User: The target is a DUF503 domain-containing protein from a Synergistaceae bacterium: MLRNRGGETTFQLGGVPCYFGILLAELEIPWSRSLKDRRMVVRSLLEKLRKGANVTASDLGPDGAWAMVCLAVATAANDIGQVKSVLDRAEDFLDREAESLDFEMLATRRKVGSYDEFSNREN

The starting design is a 65-residue minibinder: MSSSSGISLEELKKILKKLEKPSKKQKKQFKKQGLKEQEKQAVLNYEVLKKFIEEEEKLEKEANQ

Predicted starting complex, target first:
């Protein structure tokens, strides 16, 4: 497991910028009639997304609707191009799965940001 | 009230909560499949986002002071 920075078994970011990316995808499953229908679609999407390199994916809800889904895909890397490419591939995957699983992509939103470990040196 | 363009700090916090460090079940699955790099990547994804959120919260509080 992760230790504080500088440990022998932890990942180390020293002096290298880290970027993160988030893709939020809002989708609708018009044929869904139950939470079980929703879960089937979401489980399939998350399983396939997670097989992609460098992603973490999660179901954000929303509250009380069995036909509405918001998924989050997250990635971090030392290369902003890689971050953007991962998000592009995830969105392309969801667009293709929309035909296969008969759901609608309503909207996507993204955030790409950076964390620079050198910012802690601004004492 | 989600934003139509971009992701708010509150939405990032919600995402972080759902991303949490790999569970025991997920870690067991990673080891079973020999996917140590994916486990490291999941931790990295979480920790980088967490640090970004912490910095944004500090900046918002300072700006509002």
């Amino acid at each position: 497991m992760l230790r504080n920075r500088g440990g022998e078994t932890t990942f180390q970011l020293g002096g290298v910028p880290c970027y993160f990316g988030i893709l939020l995808a809002e989708l609708e499953i018009p044929w869904s009639r139950s939470l079980k229908d929703r879960r089937m679609v979401v489980r399939s999407l998350l399983e396939k997304l997670r097989k992609g390199a460098n992603v973490t994916a999660s179901d954000l809800g929303p509250d009380g609707a069995w036909a509405m889904v918001c998924l989050a895909v997250a990635t971090a890397a030392n290369d902003i191009g890689q971050v953007k490419s991962v998000l592009d591939r995830a969105e392309d995957f969801l667009d293709r799965e929309a035909e296969s699983l008969d759901f609608e992509m309503l909207a996507t939103r993204r955030k790409v940001g950076s964390y620079d470990e050198f910012s802690n040196r601004e004492n | 009230m989600s934003s139509s363009s971009g992701i708010s700090l509150e939405e990032l916090k919600k995402i972080l909560k759902k991303l949490e460090k790999p569970s025991k079940k997920q870690k067991k699955q990673f080891k079973k499949q020999g996917l140590k790099e994916q486990e490291k990547q999941a931790v990295l994804n979480y920790e980088v986002l967490k640090k970004f959120i912490e910095e944004e919260e500090k900046l918002e509080k300072e700006a509002n002071q």

Where do they meet?

Advisor: Mainly on the target's strands. The binder's I7 and first helix cover target I22, L24 and L60, and its E11 forms a salt bridge with target R109. Its second helix runs from target N54, T56 and A76 across to F20 and Y115. Every structure and binding effect here is predicted by computation, not measured.

User: What does the first step, I7L/Q41E, do?

Advisor: It ranks lower, and the start remains the running best. I7, in the binder's opening loop, nestles against target I22, L24 and R109 through K111. Q41, in the second helix, hydrogen-bonds to the backbone of target A76. The variant has no reliable placement on the target. Leucine branches differently and glutamate lacks the amide hydrogen-bond donor, so either could be responsible.

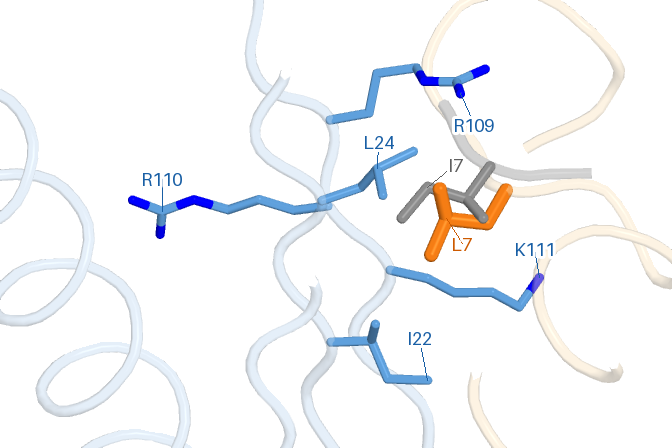
I7L beside target I22, L24 and R109 through K111, with the old side chain gray, the new one orange and target residues blue. The close-ups each come from a single predicted structure, whose polar contacts are dashed; the description keeps to bonds found in a majority of the models.

User: What about F52W, in the second helix?

Advisor: Predicted affinity decreases, so the change is dropped. F52 rests against target F20 and K111, but with tryptophan the binding arrangement becomes uncertain. The double ring may be too bulky for that space.

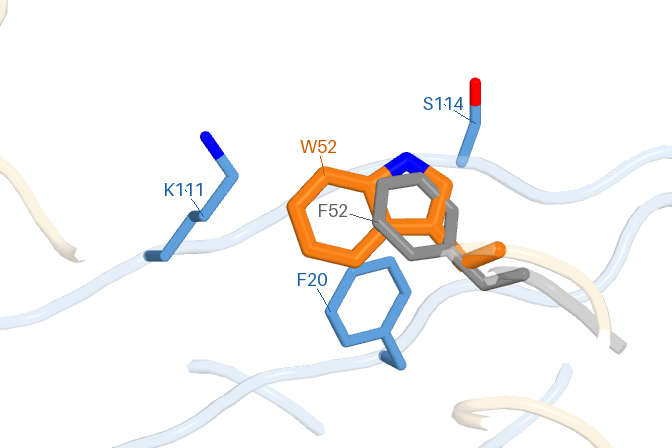
F52W with target F20, K111 and S114.

User: And E55L, further along that helix?

Advisor: This ranks higher and becomes the running best. Both side chains only graze target Y115 and N120. Elsewhere, binder L12 gains target K111 and binder L49 gains target I22, while L19 and N45 lose contacts with target A74. Leucine removes a charge and favors a helix, which may help, though the local contacts do not explain the gain.

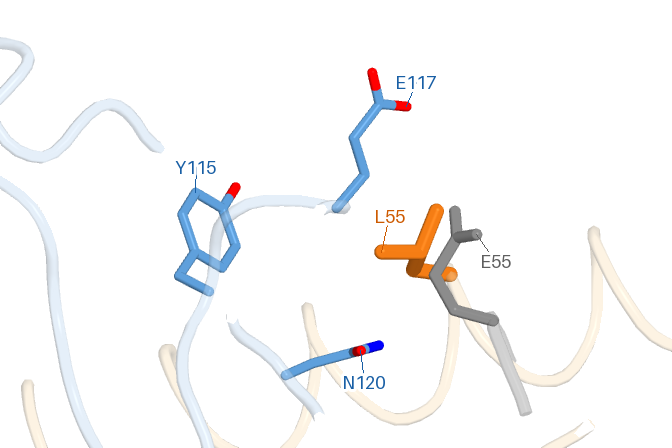
E55L near target Y115, E117 and N120.

User: How does N45Q/F52Y fare?

Advisor: The pair ranks lower and is set aside. N45, midway along the second helix, hydrogen-bonds to target T56 and the A76 backbone. The longer glutamine keeps the T56 bond but bonds to the A74 backbone instead. Y52 retains target F20 and K111 and adds G113. The binder shifts, and its V48 leaves target A76. This step cannot separate the two changes.

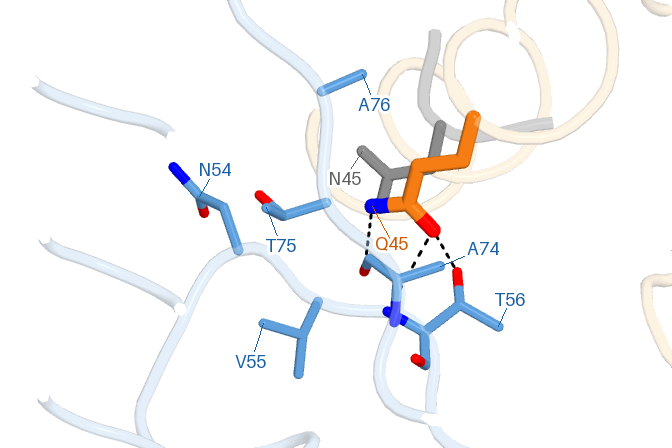
N45Q among target T56, A74, T75 and A76.

User: What happens with F30M/F52P?

Advisor: Predicted affinity decreases sharply, and neither is kept. F30, in the first helix, had touched target L13, and F52 had met target F20 and K111. Now no dependable pose emerges. Both aromatic rings are gone, and proline tends to break helices, a plausible cause, although methionine may contribute.

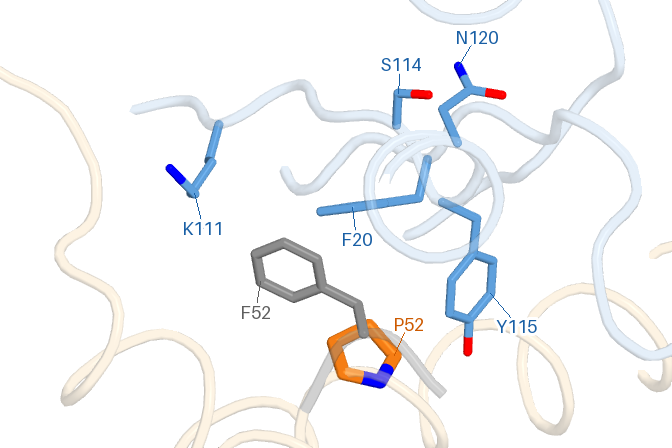
F52P with target F20, K111 and Y115.

User: What does I7F do?

Advisor: It ranks lower, leaving the running best as it is. The ring keeps isoleucine's partners, target I22, L24, R110 and K111, and adds R109, but binder I15 loses target L60. The extra bulk may unsettle the neighboring helix.

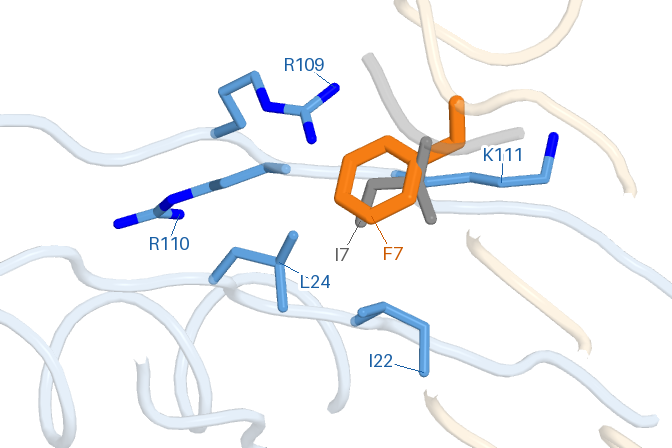
I7F against target I22, L24 and R109 through K111.

User: And L44F, in the second helix?

Advisor: Predicted affinity decreases, so leucine stays. Either residue touches target A76, but with phenylalanine, binder K18 and Q41 lose hydrogen bonds to target S58 and A76, and binder L49 loses target I22. The ring seems to disturb the fit without finding a new partner.

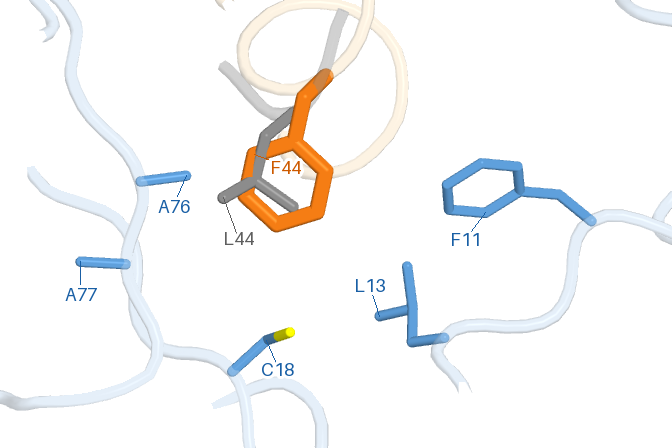
L44F near target F11, C18 and A76.

User: What about N45Q alone?

Advisor: It ranks far lower and is discarded. Asparagine had linked target T56 with the A76 backbone, whereas the glutamine variant cannot be placed with confidence. The amide is the same, so its longer reach is probably the difficulty.

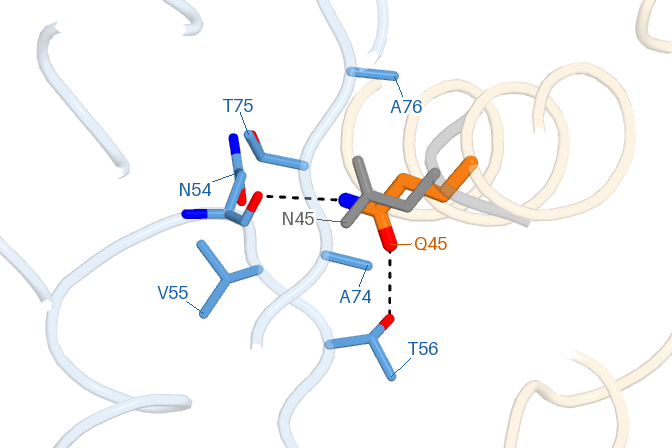
N45Q with target N54 through T56 and A74 through A76.

User: How does Q41L/E56T turn out?

Advisor: There is a large decrease in predicted affinity, and both are dropped. Leucine cannot make Q41's side-chain type of hydrogen bond to the backbone of target A76. E56, late in the second helix, had no lasting target contact, but threonine suits helices less well. The pose is unresolved, and either change could be the cause.

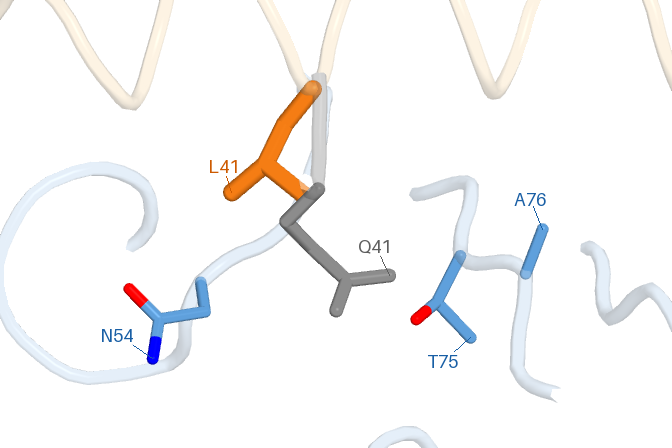
Q41L beside target N54, T75 and A76.

User: What about K24H/Q38W?

Advisor: Together they rank higher and join E55L in the running best. Position 24, in the first helix, stays clear of the target, and position 38, in the second, just brushes target N54 before and after. Binder N45 regains its bond to the target A74 backbone, while binder L44 leaves target A76. These small differences do not show which change helps, or why.

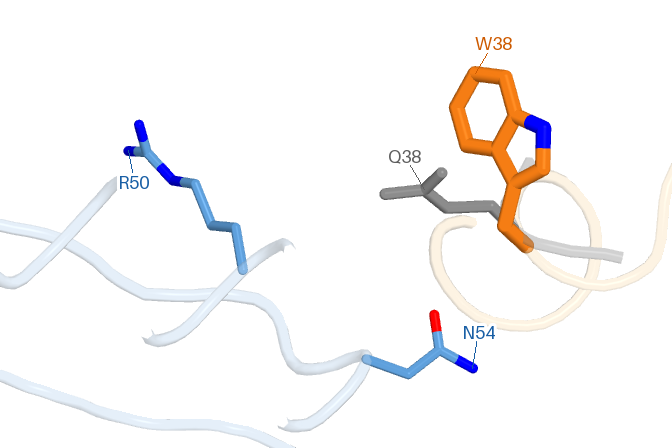
Q38W near target R50 and N54.

User: And P22A/F52Y?

Advisor: Predicted affinity increases, and both carry forward. P22, in the first helix, had no stable contact, while alanine lightly touches target T56 and A57. Y52 keeps phenylalanine's partners, target F20 and K111. The binder shifts, and its Q26 now hydrogen-bonds to target T56 and the V55 backbone, although some contacts go, including N45's bond to target A74. Removing proline may let the helix settle, but neither change is tested alone.

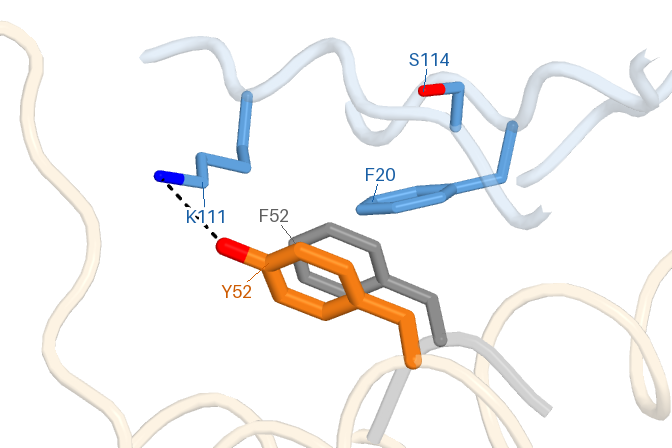
F52Y with target F20, K111 and S114.

User: What does K18H do, in the first helix?

Advisor: It ranks higher, giving a new running best. Histidine lies against target L60 as lysine did, and a compact, largely uncharged ring may suit that nonpolar neighbor. Further along, binder Q26 trades its T56 bond for bonds to target R50 and the A57 backbone, binder F30 meets target R50, and binder V48 loses target F20. The benefit may thus be partly indirect.

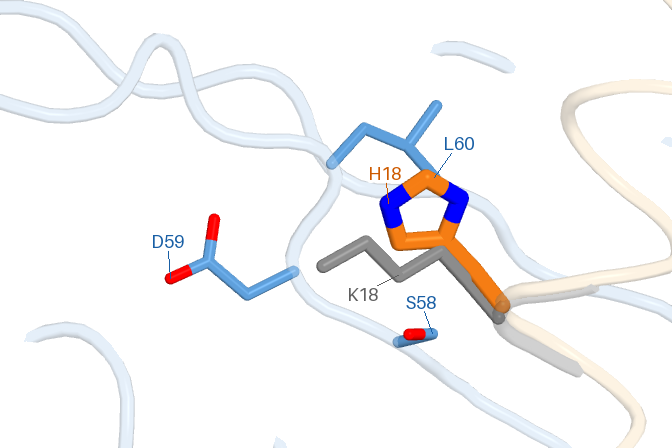
K18H beside target S58, D59 and L60.

User: What about I7F/L44F on this design?

Advisor: The combination ranks lower and is not kept. F7 loses target I22, and position 44 moves from target F11 to C18, A76 and A77. Binder A42 loses its backbone bond to target T56, and binder N45 fits less closely against target T56 and A74. Each ring also ranked lower alone, suggesting both are too bulky.

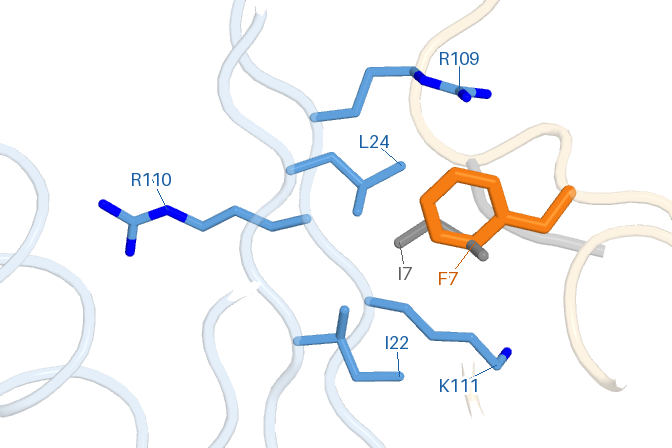
I7F with target I22, L24 and R109 through K111.

User: And L35E, in the loop between the helices?

Advisor: Predicted affinity decreases, so L35 remains. Leucine skims target K51, whereas glutamate makes no lasting contact, despite carrying the opposite charge to that lysine. Binder W38 also loses its hydrogen bond to the target K51 backbone. Leucine may help hold this corner in position.

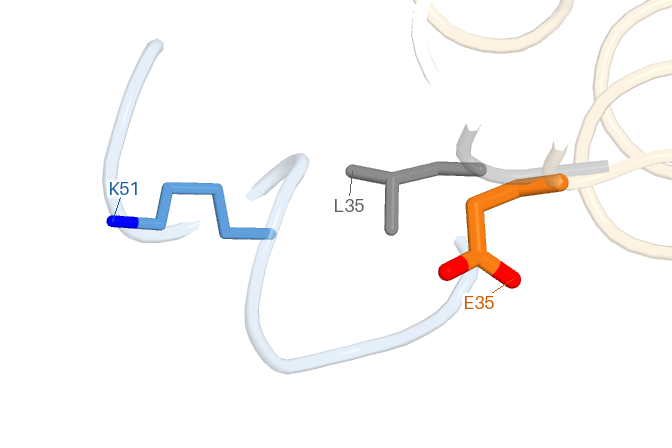
L35E near target K51.

User: How about F30Y?

Advisor: It ranks about the same, and the running best keeps F30. Phenylalanine leans on target R50 and K51, while tyrosine only grazes R50 and N54. Binder S23 gains a hydrogen bond to target T56, but W38 and A42 lose theirs to target K51 and T56. The gains and losses appear to cancel.

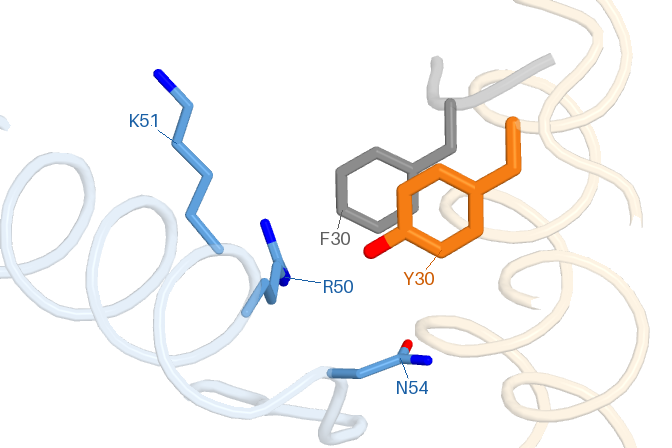
F30Y with target R50, K51 and N54.

User: What does N45Q do in this setting?

Advisor: It ranks lower, so asparagine stays. N45 now bonds to target T56 and the backbones of A74 and A76. Glutamine keeps T56 but turns its backbone bonds toward target N54 and T56, while binder Q41 and A42 lose their bonds to target A76 and T56. The longer side chain apparently cannot bridge the strands in the same way.

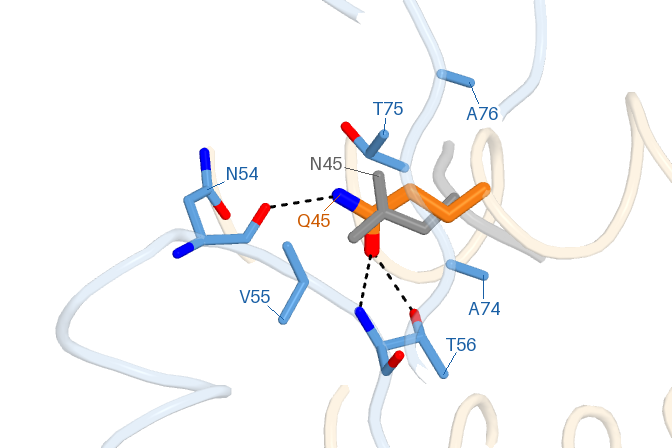
N45Q between target N54 through T56 and A74 through A76.

User: And N45A?

Advisor: Predicted affinity decreases, and the change is dropped. Alanine still touches target A74 and T75 but makes none of asparagine's hydrogen bonds. Binder Q26 also loses its bonds to target R50 and A57, though I15 gains target I22 and A72. Taken with glutamine, this suggests the position needs both an amide and a short reach.

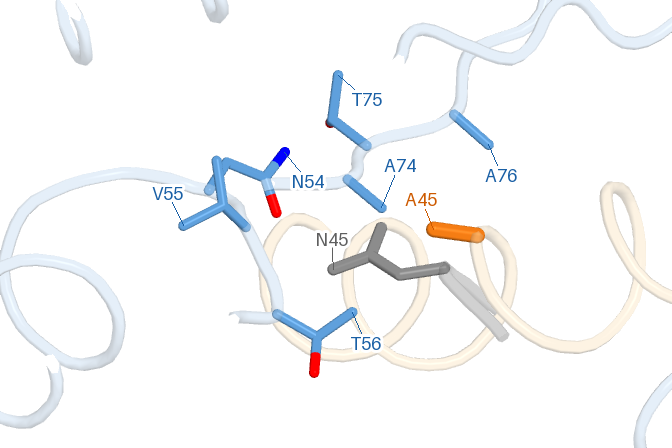
N45A near target T56, A74, T75 and A76.

User: Which design is best overall?

Advisor: The one carrying K18H/P22A/K24H/Q38W/F52Y/E55L. It ranks far higher than the start, and its interface is predicted with confidence.

Its sequence is: MSSSSGISLEELKKILKHLEKASHKQKKQFKKQGLKEWEKQAVLNYEVLKKYIELEEKLEKEANQ

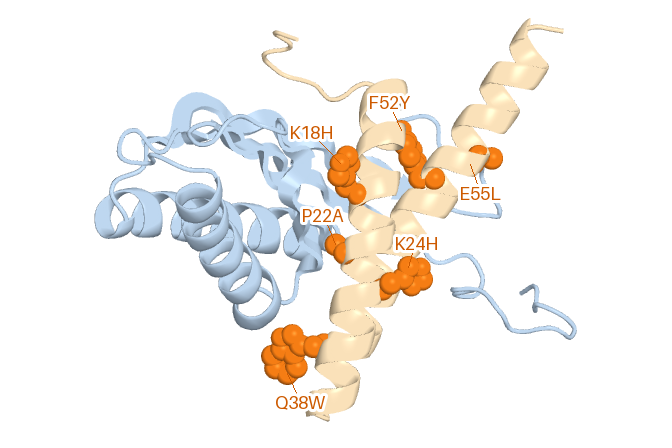
The final complex, with the target pale blue, the binder pale orange and side chains that differ from the start as orange spheres.

User: What does this target want from a binder?

Advisor: The predictions favor a precise polar center flanked by nonpolar contacts of moderate size. At the center, binder N45 bridges target T56 and the A74 and A76 backbones, with Q41 also bonding to A76. Binder Q26 reaches target R50 and the V55 and A57 backbones, while F30 and W38 rest against target K51.

At one flank, they favor isoleucine at binder position 7 against target I22 and L24, and histidine at 18 against target L60, with E11 pairing with target R109 nearby. Along the second helix, binder L44, V48 and L49 cover target F11, C18 and F20. A single aromatic ring at 52 fits against target F20 and K111, and leucine is preferred to glutamate at 55.

They disfavor lengthening or trimming N45, phenylalanine at 7 or 44, tryptophan at 52 and glutamate at 35. Replacing Q41 or putting proline at 52 also looks risky, although those changes appear only in pairs.